A histidine that accepts and passes on a phosphoryl group marks one edge of the site on this target, a bacterial HPr family phosphocarrier protein. Beside it lies a helical surface rich in nonpolar side chains, against which a 70-residue minibinder lays two helices.

Target sequence: MSKIEKDIVVMNKKGLHARPAVLFVQMADKFDVAVTIAKGEEQINGKSIMALLMLGAQYKTPLRVTIDGEDAQRAADAIEEFFAKQEEDLTP

Starting binder sequence: SPNETPAERRARMLAIARPVLREVVPEVKEIQRSGSDRSVARALEAVLREMVEKYPEVAGEVRRRMAADD

Co-folded model of the target and the binder:
């Protein structure tokens, strides 16, 4: 088991809205990890679409992502790649 | 807050939900119409159900937006 923390910036110019929130959770669910996302003082379950939408992360919002579990490094790499993409580059 | 009236809670929940619903409901309708990203639409429909279960105060707003003509 391992725990990884990453400082990530939302680079999708449309922000972490409905479609990317779903796609993020669908991607994260492939890994045997717990994902926690913090925006300032607010901390949420990164595998909850509703929590992501309520968080309301806009373009260039800094996030701290904590990944804990068996797949931590693989999940961290995928998560970093996800947040680097624009809307048109996100696929199911 | 522990001292919040039911009317104050309803107003607060509607204010929180409105921006999210403004984004989610059109996306569901668009995906259902286009036929692509169907797993995304199903996930967002589940979010709407979760919102109503957790915040029953917004059920009417969710229903109105889903029924509205685009």
């Amino acid at each position: 088991m391992s725990k990884i923390e990453k400082d990530i910036v939302v680079m999708n110019k449309k922000g972490l809205h409905a479609r990317p929130a779903v796609l993020f959770v669908q991607m994260a669910d492939k890994f045997d990890v717990a994902v926690t996302i913090a925006k300032g003082e607010e901390q949420i379950n990164g595998k909850s679409i509703m929590a992501l939408l309520m968080l309301g992360a806009q373009y260039k919002t800094p996030l701290r992502v904590t990944i804990d579990g068996e797949d931590a490094q693989r999940a961290a790499d995928a998560i970093e790649e996800f947040f680097a993409k624009q809307e048109e580059d996100l696929t199911p | 807050s522990p001292n919040e009236t039911p009317a104050e809670r309803r107003a607060r929940m509607l204010a929180i939900a409105r921006p999210v619903l403004r984004e989610v409901v059109p996306e569901v309708k668009e995906i259902q119409r286009s036929g692509s990203d169907r797993s995304v639409a199903r996930a967002l429909e589940a979010v709407l159900r979760e919102m109503v279960e957790k915040y029953p105060e917004v059920a009417g707003e969710v229903r109105r937006r889903m029924a509205a003509d685009d």

All structures here are computed rather than measured, so read every effect on binding as a prediction.

At the start, the binder's first helix sets Ile16, Val20, Glu23 and Glu27 against the target's Met54, Leu53, His17 and Ala18, respectively. On its second helix, Val40, Ala43 and Leu44 gather around target Val22, while Val47, Glu50 and Met51 meet target Met50. From the binder's loops, Tyr55 also reaches Met50, and Asp37 forms a salt bridge with target Arg19. Each variant is made from, and compared with, the best design so far, called the incumbent.

Q: What does R9F, early in the binder's first helix, do?

A: It is predicted to be harmless but brings no gain, so the starting design stays. Neither arginine nor phenylalanine holds a steady contact with the target, which probably explains why trading a charge for an aromatic ring matters so little.

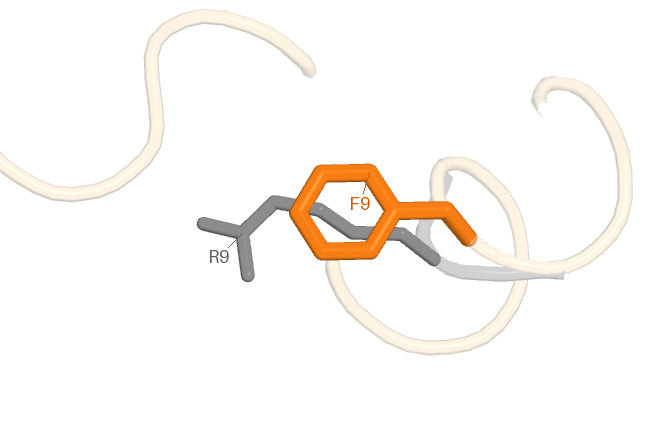
R9F is shown with the old side chain gray and the new one orange; target residues, blue in close-ups, are too distant to appear here. In every panel, a dashed line is a polar contact in that particular model; the text goes by what most predictions agree on, which may be fewer bonds.

Q: How does E27D/V47L, with one replacement in each helix, fare?

A: It ranks worse and is dropped. The shorter Asp27 stays against target Ala18 and adds hydrogen bonds to His17 and the backbone of Arg19, and some new packing appears elsewhere. However, binder Leu47 keeps only Met50 of valine's two target partners, losing Ile49, and binder Glu50 leaves Met50. Leucine may fit this nonpolar patch less well than compact valine, although the two replacements cannot be judged separately.

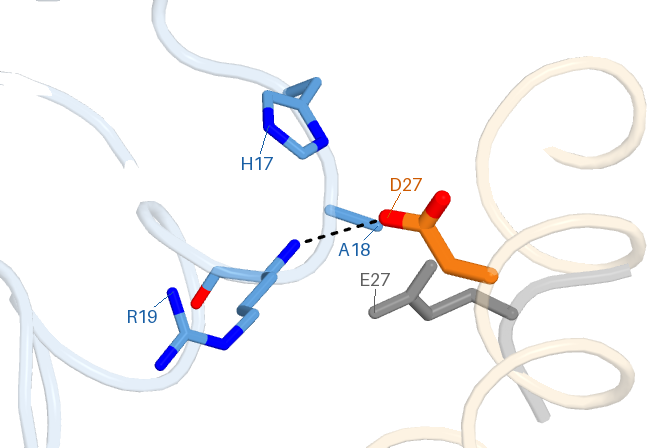
E27D is shown with target His17, Ala18 and Arg19.

Q: What follows from M51W/K54G, toward the end of the second helix?

A: Predicted affinity falls sharply, and the incumbent stands. Trp51 rests on target Met50 as methionine did, but Gly54 lacks lysine's faint touch there, and binder Glu50 loses that contact too. New first-helix contacts with target Leu53 and Arg19 do not compensate. The bulky ring may disturb the packing, or the flexible glycine may loosen the helix.

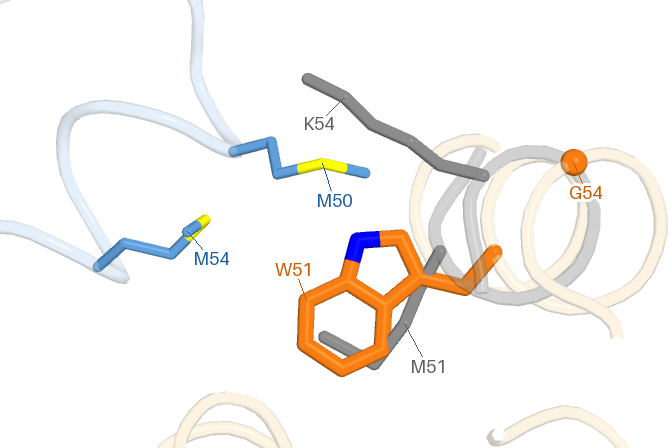
M51W/K54G is shown with target Met50 and Met54.

Q: Where does A43H/E50K, both in the second helix, rank?

A: It ranks worse than the incumbent and is set aside. Alanine touched only target Val22, whereas His43 also reaches Gln26 and Ile49. Lys50 reverses a charge and merely grazes target Met50, on which glutamate rested. Either crowding by the polar ring or the change at position 50 could be responsible.

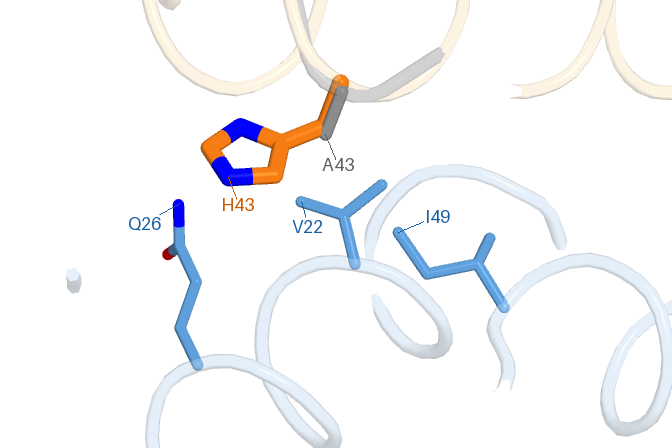
A43H appears beside target Val22, Gln26 and Ile49.

Q: What is the effect of V20Y/E23Q in the first helix?

A: The pair is predicted to weaken binding greatly and is not kept. Tyr20 extends valine's contact with target Leu53 to Met54, Gln23 remains against target His17, and binder Glu27 gains hydrogen bonds. These contacts do not explain the loss. A large, hydroxyl-tipped ring on a nonpolar patch and the removal of a negative charge near the histidine are both possible causes.

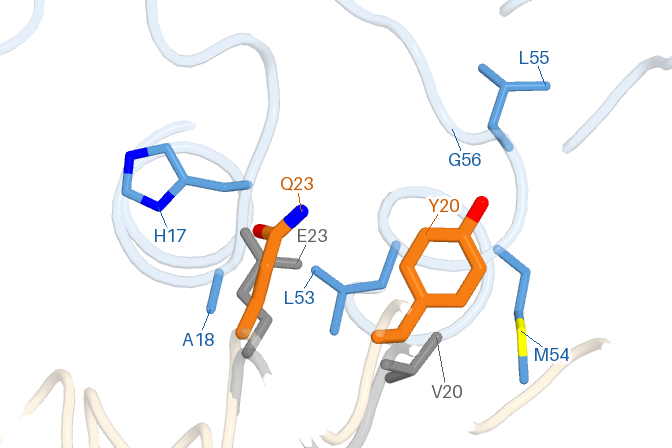
V20Y/E23Q is shown with target His17, Ala18, Leu53, Met54, Leu55 and Gly56.

Q: How does the design respond to V24K alone, in the first helix?

A: This replacement is predicted to be very harmful and is discarded. Val24 only brushes target Ala18 and Leu53, yet with lysine the binder cannot be placed reliably on the target. A plausible inference is that the valine faces a nonpolar space where a long, charged side chain finds neither room nor water.

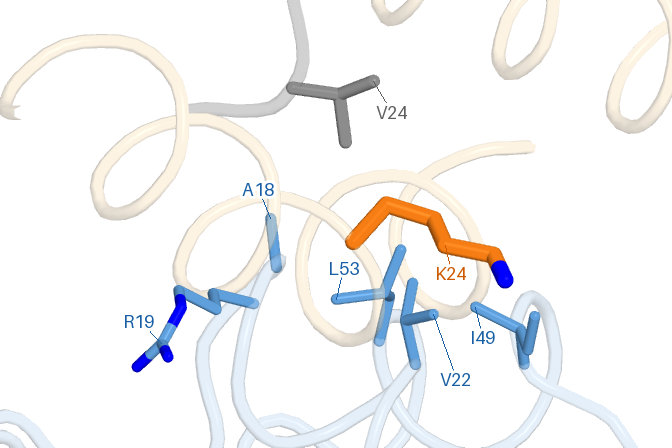
V24K is laid onto the earlier design's pose, with target Ala18, Arg19, Val22, Ile49 and Leu53.

Q: What happens with E27Q/V47R, which changes both helices?

A: It is expected to hurt badly, so the incumbent remains. Glu27 lay against target Ala18 and Val47 against Ile49 and Met50, but the variant's placement is too uncertain to assign new contacts. Putting arginine's charge against two hydrophobic residues seems a likelier cause than the mild change from acid to amide.

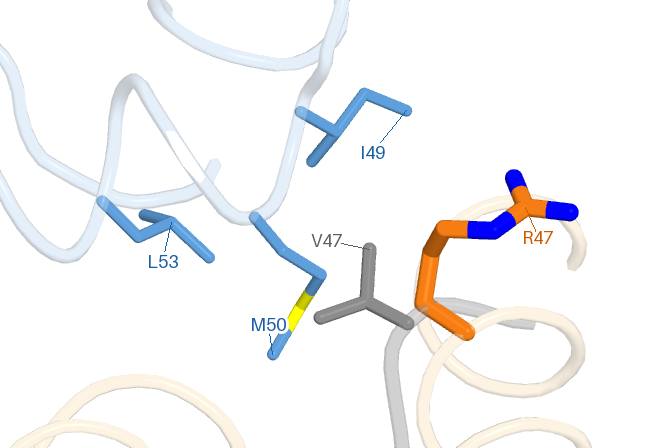
V47R is shown with target Ile49, Met50 and Leu53.

Q: How does A43L/E50Q, in the second helix, compare?

A: It ranks far worse and goes no further. Leu43 keeps target Val22 and adds Gln26, and Gln50 still lies on target Met50, but the salt bridge from binder Asp37 to target Arg19 disappears. Both variants that enlarge Ala43 lose ground, suggesting that a small residue lets the helix sit close. Both also alter Glu50, so the case is unproven.

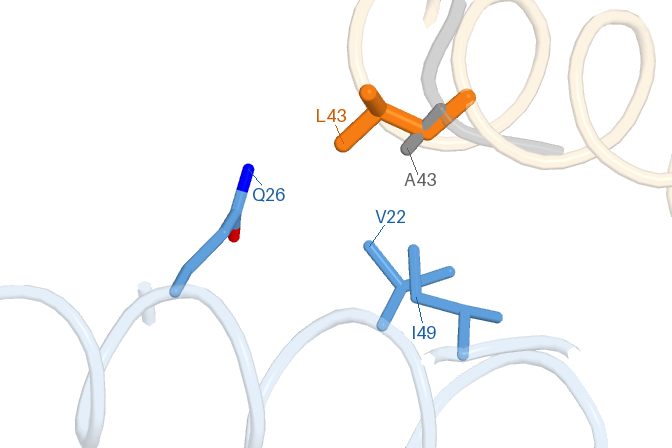
A43L appears with target Val22, Gln26 and Ile49.

Q: What does A11E/E27L do in the first helix?

A: Predicted affinity is about level, and the incumbent is unchanged. Position 11 has no lasting target contact as alanine or glutamate. Leu27 keeps the contact with target Ala18 and adds one with Arg19, which suggests that a negative charge at binder position 27 is dispensable.

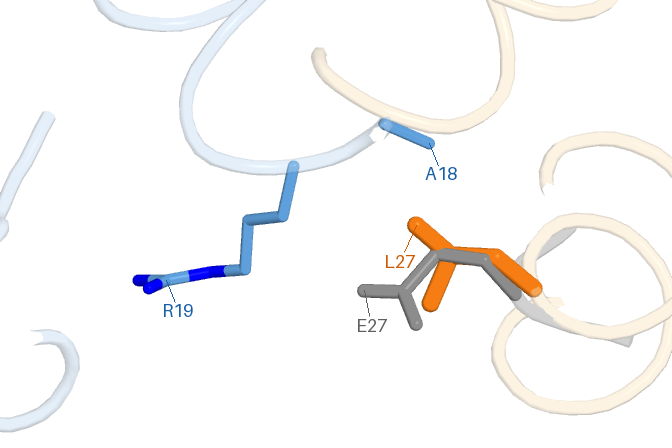
E27L is shown with target Ala18 and Arg19.

Q: What comes of S36K/M51L, in the connecting loop and the second helix?

A: The pair is predicted to be helpful, and this variant becomes the incumbent. Neither serine nor lysine at 36 engages the target steadily, while Leu51 takes over methionine's contact with target Met50. Leucine is similarly hydrophobic but less flexible, so it may settle there at lower cost. The contacts alone do not explain the gain, and neither replacement can claim it.

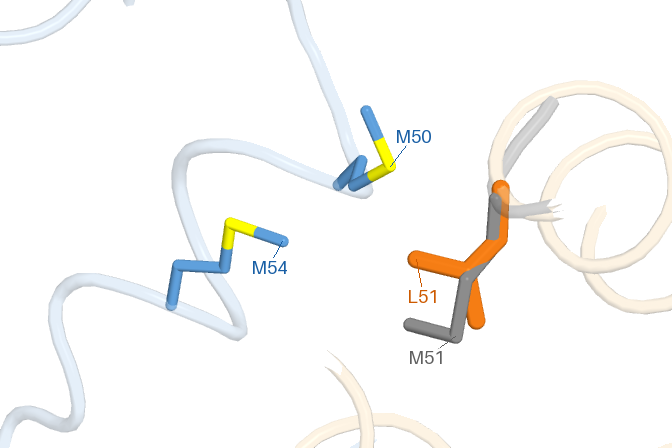
M51L appears beside target Met50 and Met54.

Q: How does E23P/L44R, with a replacement in each helix, turn out?

A: Predicted affinity falls steeply, and the variant is rejected. Position 23 loses target His17, position 44 loses target Ala18 and Val22, and the binder sits differently. Proline tends to break a helix, and arginine brings a charge to a spot where leucine covered nonpolar surface, so either could dislodge the binder.

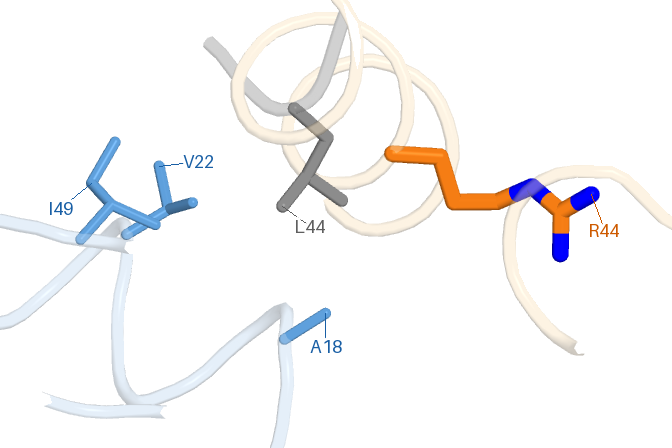
L44R is shown with target Ala18, Val22 and Ile49.

Q: What is the result of I16R alone, in the first helix?

A: It is predicted to strengthen binding and is carried forward. In the incumbent, Ile16 only skims target Met54, whereas Arg16 lies against it. Binder Met13 and Ala17 also close onto Met54, and binder Arg12 gains a salt bridge with target Glu42. Arginine may suit this edge of the site because its long stem can cover methionine while its polar tip stays near water.

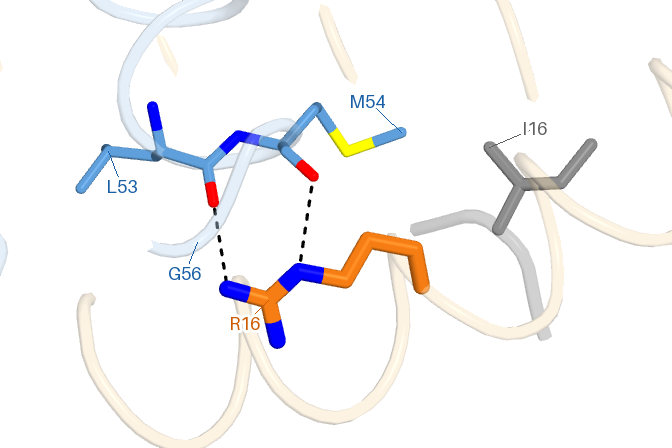
I16R is shown with target Leu53, Met54 and Gly56.

Q: What about P26A/V40I, in the first and second helices?

A: Predicted affinity rises, and both replacements join the incumbent. Valine at 40 met target Val22, and isoleucine, one carbon larger, reaches Leu23 as well. Position 26 has no steady target contact either way, though removing proline may stabilize the helix. Binder Glu27 loses its packing and backbone hydrogen bond with target Arg19, a cost apparently outweighed by one or both replacements.

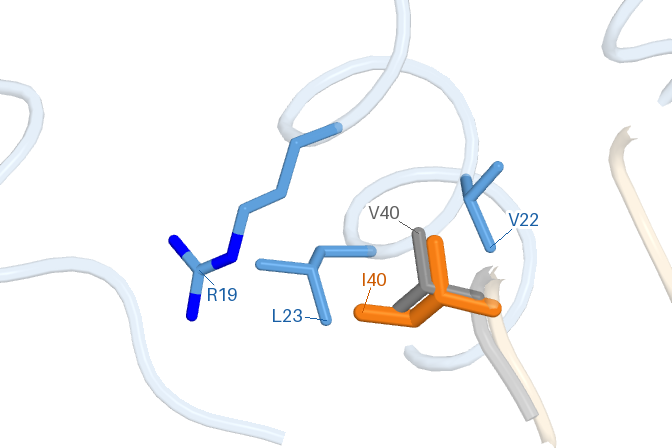
V40I appears with target Arg19, Val22 and Leu23.

Q: Where does P2A/E50D, near the amino terminus and in the second helix, leave the design?

A: It ranks about the same and is not adopted. Ala2 gives up proline's slight touch on target Glu41, and Asp50 grazes target Met50 just as glutamate does in the incumbent. Such marginal contacts seem to carry little weight.

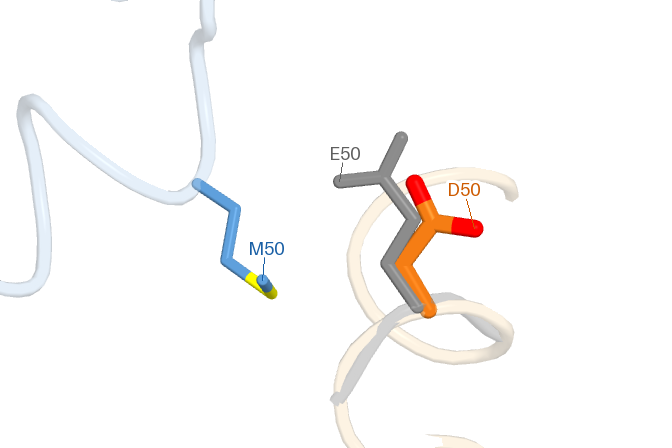
E50D is shown beside target Met50.

Q: What does R16H/E23W, along the first helix, bring?

A: It is expected to hurt, so the incumbent holds. In the incumbent, Arg16 hydrogen-bonds to the backbone of target Leu53 and Met54; His16 retains the bond and packing at Met54 but loses Leu53. Glu23 lies against target His17 and Ala18 and bonds to the Ala18 backbone, whereas Trp23 scarcely reaches Ala18. The greater loss of contact points to position 23, though this variant does not isolate it.

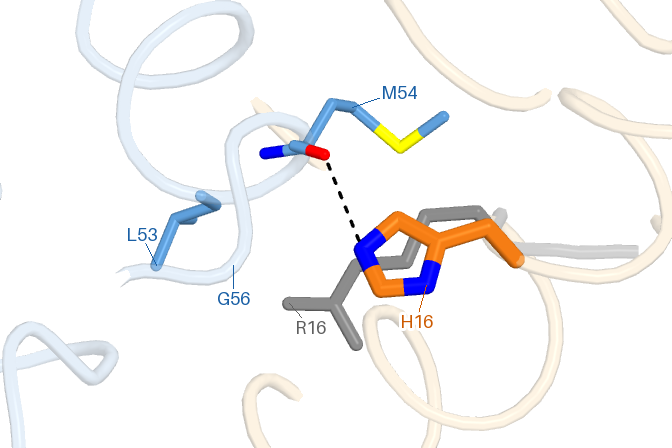
R16H is shown with target Leu53, Met54 and Gly56.

Q: How does R16Q/E27Q, also in the first helix, fare?

A: The pair is predicted to be harmless, without improving on the incumbent, which stays. Gln16 rests on target Met54 without arginine's backbone hydrogen bonds, and Gln27 keeps target Ala18. Unless the two effects cancel, neither those bonds nor the charge at 16 is essential. The result also supports suspecting V47R in the earlier E27Q/V47R variant.

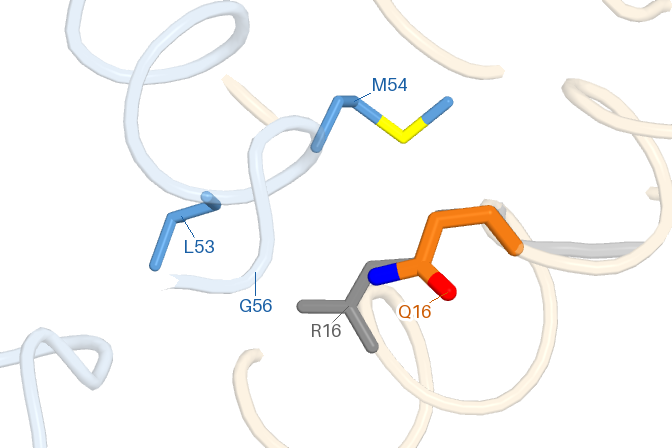
R16Q appears with target Leu53, Met54 and Gly56.

The best design overall carries I16R/P26A/S36K/V40I/M51L. It ranks far better than the start, and its interface is predicted with confidence.

Final binder sequence: SPNETPAERRARMLARARPVLREVVAEVKEIQRSGKDRSIARALEAVLRELVEKYPEVAGEVRRRMAADD

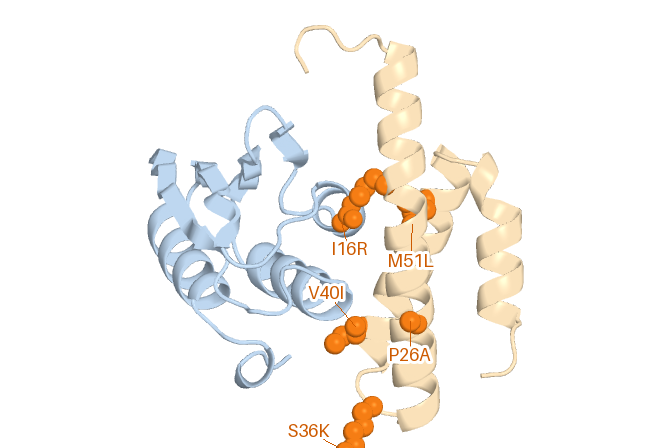
The whole final complex is shown with the target pale blue, the binder pale orange and the side chains that differ from the start as orange spheres.

For this target, the predictions favor a core of small to medium hydrophobic side chains. On the binder's second helix, Ile40, Ala43 and Leu44 surround target Val22, Val47 covers Ile49 and Met50, and Leu51 adds to the cover of Met50. On the first helix, Val20 meets target Leu53 and Met54, with Val24 close by, while binder Met13, Ala17 and the loop residue Tyr55 gather on Met54.

At the rim, they favor polar side chains with reach: arginine, or apparently glutamine, at binder position 16 over target Met54, and Glu23 beside target His17 and the Ala18 backbone. Binder Arg9 and Arg12 pair with target Glu42 in the final model, although Arg9 was replaceable at the start. Binder position 27 appears tolerant.

The predictions argue against lysine at binder position 24. With less certainty, because these replacements came in pairs, they also discourage arginine at 44 or 47, extra bulk at 20, 43 or 47, tryptophan at 51, giving up Glu23, and introducing proline or glycine into the helices. Several variants gain contacts and still rank worse, so a side chain's fit appears to matter more than how many residues it touches.